The target is an AraC family transcriptional regulator from Novosphingobium, possibly a single domain of it: MFRDAPRASRPARHHRTAGERLWHALSALAGARAILVSQRETPWASVTFSGARHSFTLRFDEAEAIEDGEHLIAVLPDHPFHIPGHLVADASVARADHTLLPAPRLELDIDILLLEAS

The starting binder is a 118-residue nanobody: QVQLVESGGGLVQPGGSLRLSCAASGFSLSSYLMTWVRQAPGKGPEWIAVISKSNDVGRTDSTKGRFTISRDNAKNTLYLQMTSLKPEDTALYYCAKLDGKTLEIAYRGPGTQVTVSS

Predicted starting complex, target first:
Amino acid sequence: MFRDAPRASRPARHHRTAGERLWHALSALAGARAILVSQRETPWASVTFSGARHSFTLRFDEAEAIEDGEHLIAVLPDHPFHIPGHLVADASVARADHTLLPAPRLELDIDILLLEAS
Amino acid sequence: QVQLVESGGGLVQPGGSLRLSCAASGFSLSSYLMTWVRQAPGKGPEWIAVISKSNDVGRTDSTKGRFTISRDNAKNTLYLQMTSLKPEDTALYYCAKLDGKTLEIAYRGPGTQVTVSS
């Protein structure tokens, strides 16, 4: 019997959650030098649609990684995500913070609205 | 200028089939979240189906299995294939471009009337 109580991970199974699958896809796009600072899932619903907003904070330290982050900014809005059982309604960079001191660093907040597909 | 023009509606008997078309100009359908919506007389709008930029689809439960959204990017045309039509499917059907962040209608066509009657 799967755990019936937990809705967010209802199938208390060996399968990855939608958030884990989304991070896997995003990290492949962001590159190996991207550092995941945080990942947060906020339930989202309208009259017709339900899903969650997935918020990622990524950090890119030093020049090579910063180039990866700049590339991610450019390609993210049009990247064709495929997440089983879901559809990506929007993927955008909500914040890009580039600091130079004490060392070069780029930090990105990325919001992805992931809807449940029937 | 942005335009969406629906066609393919008409009078059909219960159990029949129709394919609605939505020709887009002034923008590329492949770049946006697109939807079909219907509105019956005296009722509010009802979302039927949605297709993401990566061709993942979601459908309303009320028409699940009978209506299929698709698009042909080469023709810049969105489709709704309707089967097993019922009198309660009688409505004005229109396609719309959705804002992916809010899921509100950004632009819609004037619609095509579907009437299911003996």
């Amino acid at each position: 019997m799967f755990r019936d109580a937990p809705r967010a991970s209802r199938p208390a199974r060996h399968h990855r959650t939608a958030g884990e699958r989304l991070w896997h896809a995003l990290s492949a796009l962001a590159g190996a030098r991207a550092i995941l600072v945080s990942q947060r899932e906020t339930p989202w619903a309208s009259v017709t649609f339900s899903g969650a907003r997935h918020s990622f904070t990524l950090r890119f330290d030093e020049a090579e990684a910063i180039e990866d982050g700049e590339h991610l900014i450019a390609v993210l809005p049009d990247h064709p995500f495929h997440i089983p059982g879901h559809l990506v309604a929007d993927a955008s960079v909500a914040r890009a913070d580039h600091t130079l001191l004490p060392a070069p660093r780029l930090e990105l907040d990325i919001d992805i609205l992931l809807l449940e597909a029937s | 200028q942005v335009q969406l023009v629906e066609s393919g509606g008409g009078l059909v008997q219960p159990g029949g089939s129709l394919r609605l078309s939505c020709a887009a100009s002034g923008f590329s359908l492949s770049s946006y979240l697109m939807t079909w919506v219907r509105q019956a007389p005296g009722k509010g709008p009802e979302w039927i189906a949605v297709i993401s930029k990566s061709n993942d689809v979601g459908r309303t439960d009320s028409t699940k299995g009978r209506f299929t959204i698709s698009r042909d990017n080469a023709k810049n045309t969105l489709y709704l294939q309707m089967t097993s039509l019922k009198p309660e499917d009688t409505a004005l059907y229109y396609c719309a471009k959705l804002d992916g962040k809010t899921l509100e209608i950004a632009y819609r066509g004037p619609g095509t009337q579907v009437t299911v009657s003996s």

The site combines a hydrophobic strand surface on the target (L87, A89, L115), the loop aromatics W44 and F49, and a stretch from P77 to I83 that offers D78, H82 and backbone hydrogen-bonding groups. The nanobody meets it mainly through CDR2, joined by L33 in CDR1, W47 in the framework, and K101 and L103 in CDR3. Numbering is sequential along each chain, not an antibody scheme, and mutations are always in the binder. Every structure and binding outcome here is computed rather than measured.

The first variant is D56L in CDR2, and predicted binding is much weaker. The aspartate hydrogen-bonds to target H82 and rests against target L87, whereas with leucine the binder cannot be placed reliably. The position probably needs a polar group despite its hydrophobic neighbour. The start remains the parent, meaning the best design so far.

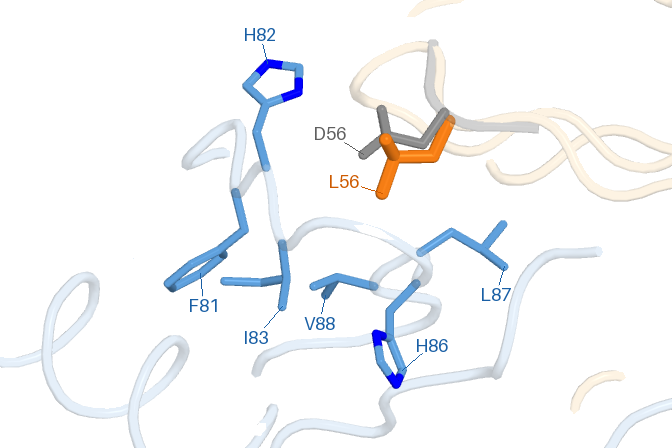
D56L laid onto the parent's pose near target H82 and L87, with the old side chain gray, the new one orange and target residues blue. In every panel, a dashed line is a polar contact in that particular model; some don't hold up in repeat predictions, and the text doesn't count them.

S54G, also in CDR2, is expected to help. Serine lies against target P80 and bonds to the backbone of target F81; glycine instead uses its own backbone to bond to target H82. Binder D56 gains a hydrogen bond to the target I83 backbone, although binder K53 loses its salt bridge with target D78. Removing the side chain may let the loop settle more comfortably. This becomes the parent.

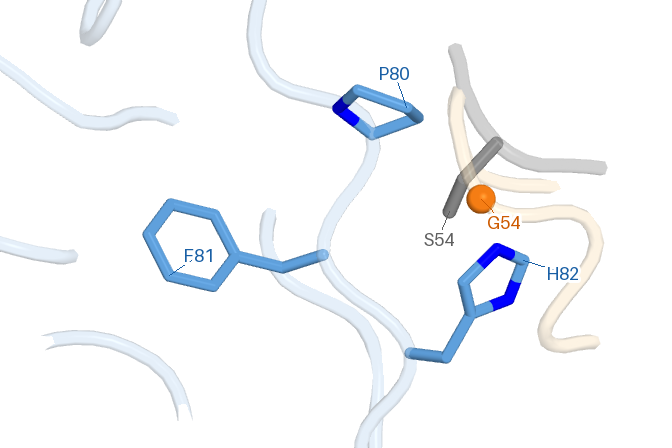
S54G beside target P80, F81 and H82.

With V50S in CDR2, the modelled interaction gets much weaker. Valine sits against target F49 and L87, which serine hardly reaches. The pose shifts, and binder S52 also loses target L87. A small hydroxyl is probably a poor cover for this greasy patch.

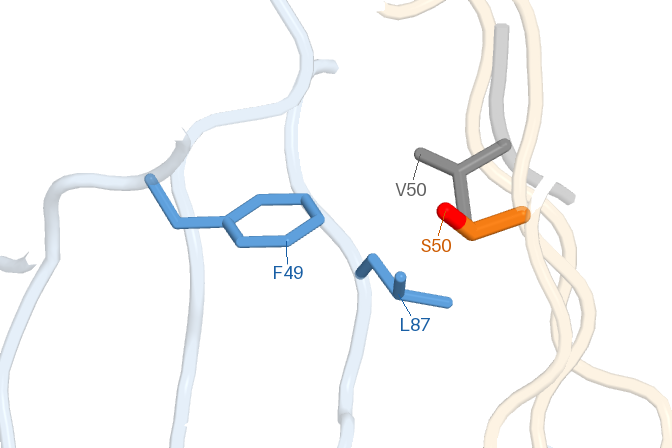
V50S with target F49 and L87.

Pairing S31K in CDR1 with K53I in CDR2 gives stronger predicted binding. Binder S31 has no stable partner, but lysine there lies against target D78 and forms a salt bridge with it. Isoleucine at 53 gives up a hydrogen bond to the target P77 backbone and stays on target P80. Charge now faces the acid and hydrocarbon faces the proline ring, a plausible gain, though neither mutation is tested alone. Both carry forward.

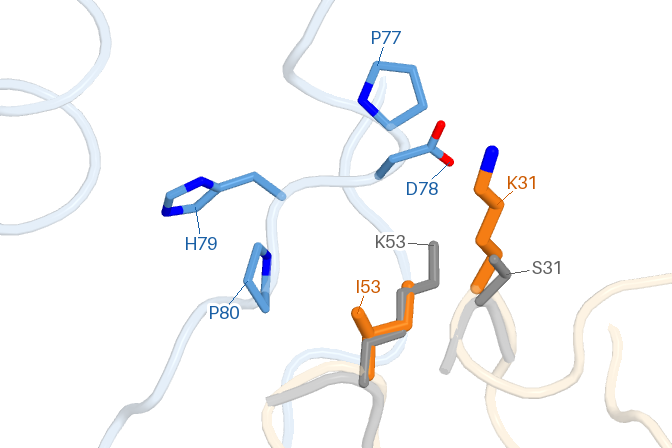
S31K and K53I near target P77, D78 and P80.

The CDR1 variant K31R plus L33V is expected to be a much weaker binder. Arginine keeps the salt bridge to target D78 but loses lysine's close packing there, and valine still touches target A89 as leucine does. Such modest contact changes do not explain so large a drop.

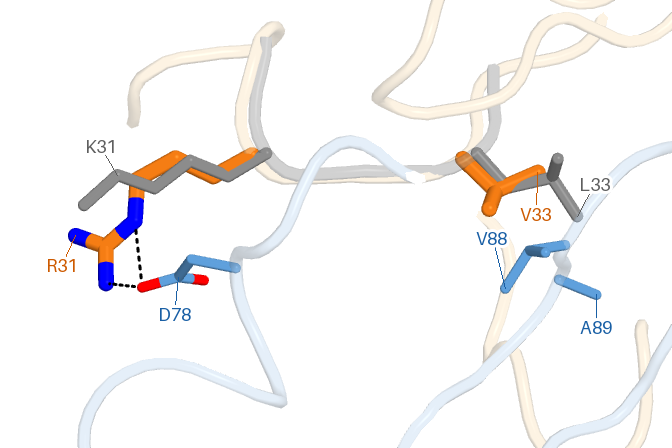
K31R and L33V with target D78, V88 and A89.

D56A is expected to hurt badly. In the parent, this aspartate hydrogen-bonds to target H82 and the I83 backbone while touching target L87. A methyl group can make neither bond, and no dependable pose emerges. Since a small replacement fares as poorly as leucine, missing polar chemistry is a likelier cause than crowding.

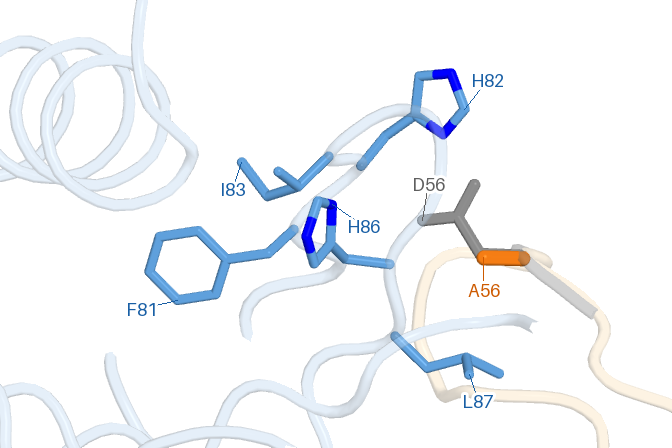
D56A laid onto the parent's pose, with target H82, I83 and L87.

I53K with G54S restores two starting CDR2 residues, and predicted binding is weaker. Their hydrogen bonds to the target P77 and F81 backbones return. However, binder D56 loses its bond to target I83 and its packing against target H82, and binder K31 loosens on target D78. The recovered bonds apparently do not repay the cost to neighbouring contacts.

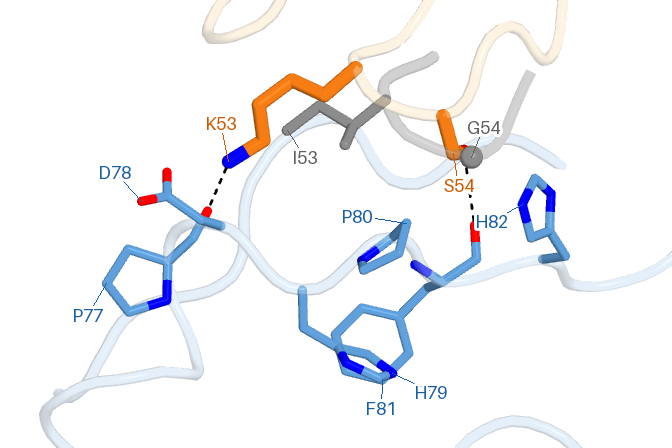
I53K and G54S along target P77 to H82.

Combining V50L and I53A makes the modelled interaction much weaker. Leucine still covers target F49 and L87, but alanine touches target D78 where isoleucine had lain on target P80. Binder D56 also lets go of target H82 and bonds to the target V88 backbone, which suggests that the pair disturbs how CDR2 is seated.

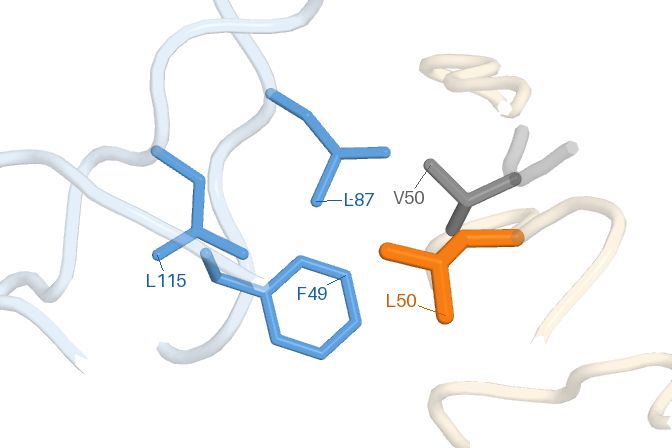
V50L with target F49, L87 and L115.

For G54L together with D56H, predicted binding is far weaker. The parent's glycine only grazes target P80 to H82, while its aspartate makes the hydrogen bonds there. The variant has no trustworthy pose to inspect. Losing the aspartate could be enough, so this says little about leucine at 54.

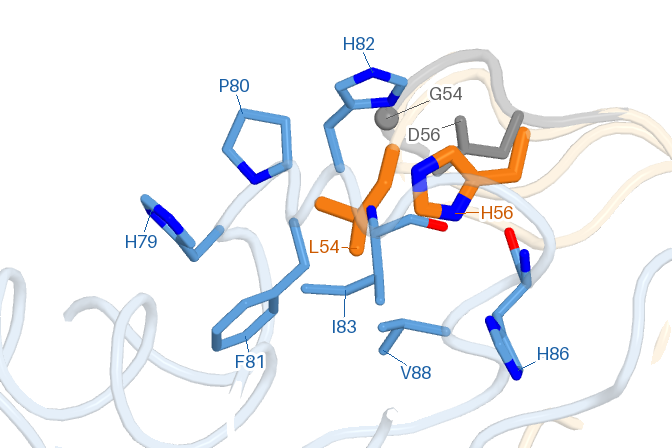
G54L and D56H laid onto the parent's pose, near target P80, H82 and I83.

G54I in CDR2 plus G100V in CDR3 is expected to hurt a great deal. Both glycines make only glancing contact. Isoleucine now reaches target D78 and P80, and the valine backbone bonds to target W44, but the pose shifts and binder K31 loses its salt bridge to target D78. One or both branched side chains may be hard to fit in the original arrangement.

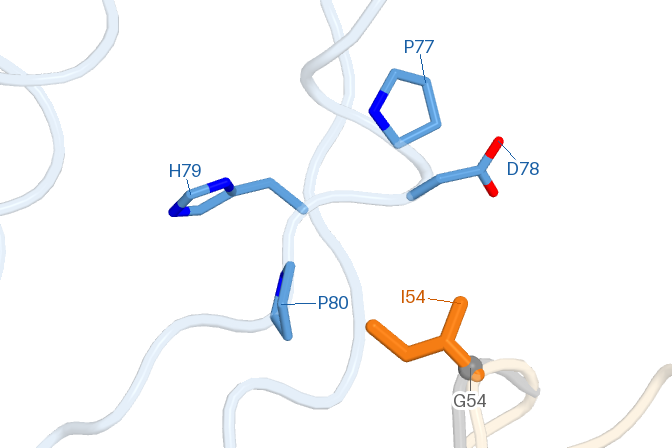
G54I near target D78 and P80, with the parent laid onto the new pose.

D56N yields much weaker predicted binding. Asparagine bonds to the target I83 and H86 backbones but no longer to target H82, and the salt bridge from binder K31 to target D78 also disappears. Because the amide is nearly the same size as aspartate, the comparison points to the carboxylate's charge or bonding pattern.

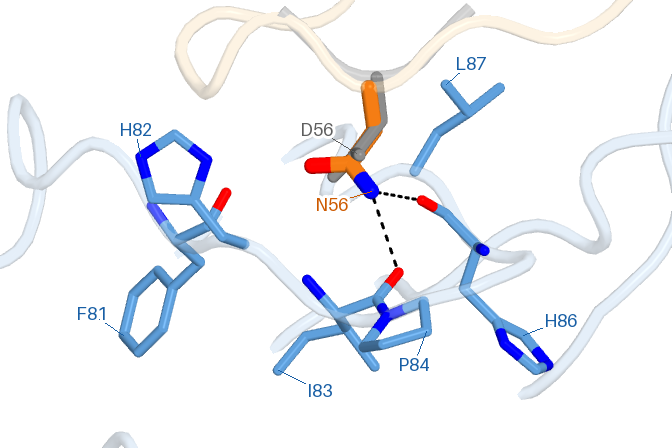
D56N among target H82, I83 and H86.

V50L on its own is expected to hurt. Both side chains contact target F49 and L87, so the contacts offer no clear explanation. Taken with the serine result, it suggests that valine's compact shape matters as well as its hydrophobicity.

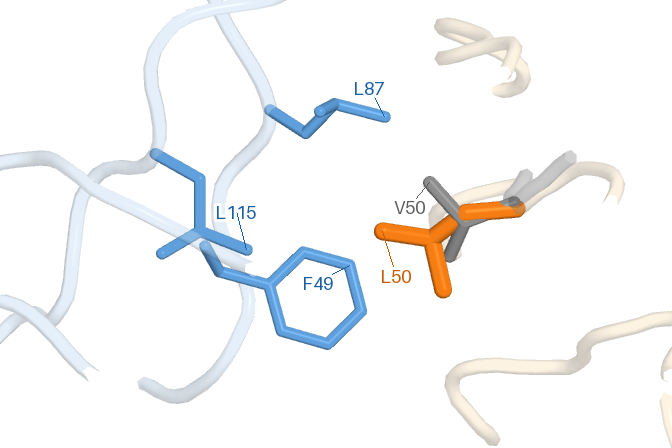
V50L facing target F49, L87 and L115.

With S52R and G58V in CDR2, the modelled interaction gets far weaker. Arginine keeps serine's contact with target L87, adds target A89, and bonds to the target P77 and V88 backbones. Valine settles against target L87 and A117, which glycine only brushes. Yet binder K31 loses target D78, perhaps because the long, positive arginine intrudes nearby. New contacts need not add up to a better interface.

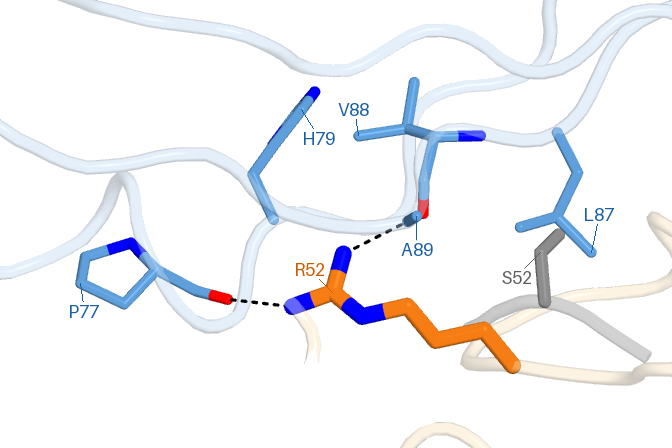
S52R with target P77, L87, V88 and A89.

The variant carrying G58L in CDR2 and L103M in CDR3 is expected to be a stronger binder. Leucine at 58 covers target L87, L115 and A117, where glycine offered almost nothing. Methionine retains the contacts with target W44, F49 and L115, and binder L33 now reaches target L87. Burying more hydrophobic surface is a reasonable explanation, though the credit belongs to the pair. This is the new parent.

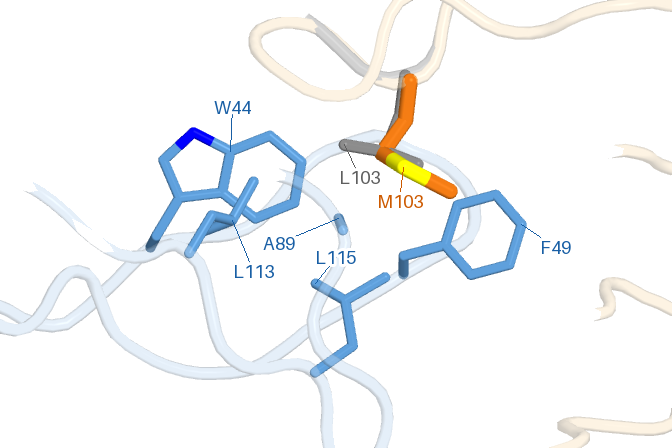
L103M against target W44, F49 and L115.

G54A leaves predicted binding about the same. The added methyl meets target P80 and H82, while binder L33 and V50 slip off target L87 and binder K31 packs less closely on target D78. Gains and losses may cancel, and the parent keeps glycine.

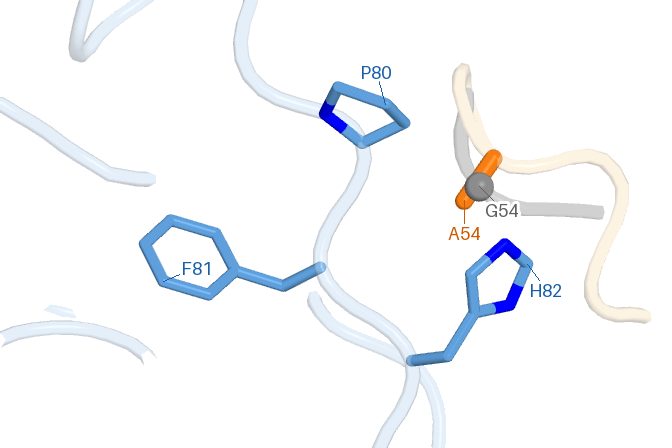
G54A beside target P80, F81 and H82.

G54S with L58A weakens the modelled interaction. Serine again bonds to the target F81 backbone. Alanine touches target F49 but gives up leucine's coverage of target L87, L115 and A117. That fits a role for a larger side chain at 58, although serine at 54 has already compared poorly with glycine.

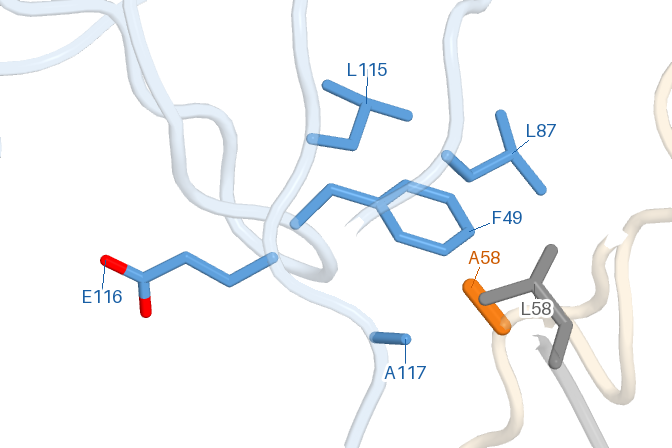
L58A with target F49, L87, L115 and A117.

G54F is expected to give a weaker binder. The ring spreads over target D78, H79 and P80, and binder K31 loses its salt bridge with that aspartate. With alanine tolerated, the likely problem is a large side chain competing for the space the lysine needs.

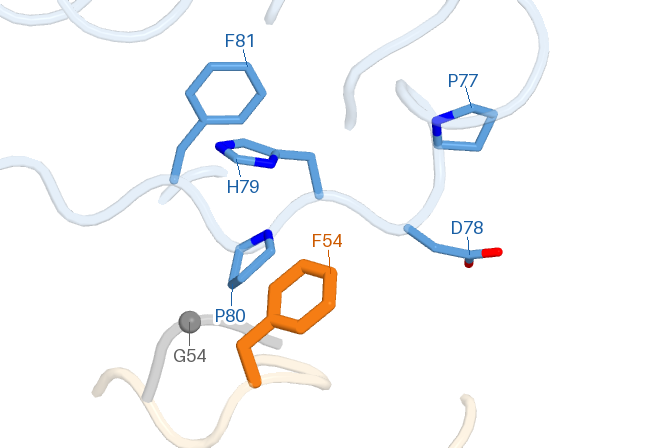
G54F near target D78, H79 and P80.

Y32N in CDR1 with S52N in CDR2 makes no appreciable difference to predicted binding. Position 32 has no lasting target contact either way. Asparagine at 52 stays on target L87 and adds a bond to the target V88 backbone, but binder D56 loses its bond to target I83, and binder L33 and V50 lose target L87. Neither mutation is kept.

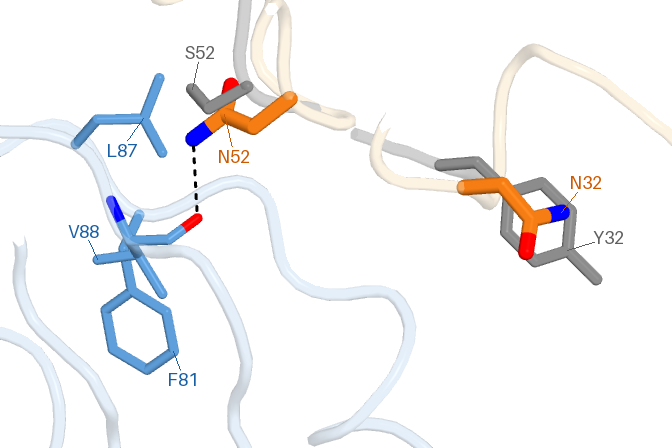
Y32N and S52N with target F81, L87 and V88.

The best design overall carries S31K, K53I, S54G, G58L and L103M. Its interface is confidently modelled, and predicted binding is much stronger than at the start.

Its sequence is: QVQLVESGGGLVQPGGSLRLSCAASGFSLSKYLMTWVRQAPGKGPEWIAVISIGNDVLRTDSTKGRFTISRDNAKNTLYLQMTSLKPEDTALYYCAKLDGKTMEIAYRGPGTQVTVSS

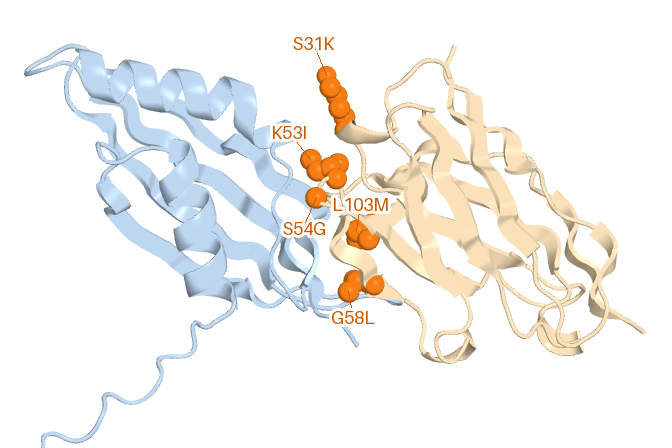
The final complex, with the target pale blue, the binder pale orange and side chains that differ from the start as orange spheres.

For this target, the predictions favor hydrophobic coverage supported by a few precise polar contacts. Binder V50, L58 and M103 together cover target W44, F49, L87, L115 and A117, flanked by binder L33 and W47. Valine is preferred at 50 over both serine and leucine. Binder D56 should remain an aspartate facing target H82 and I83, since every replacement tried, even asparagine, is expected to hurt badly.

Around that core, the models favor binder K31 on target D78 together with nonpolar I53 on target P80, and they retain the salt bridge from binder K101 to target D90. Position 54 does best as glycine or alanine. Avoid bulk there, and be wary of mutations that gain local contacts while pulling binder K31 or D56 away from its partners.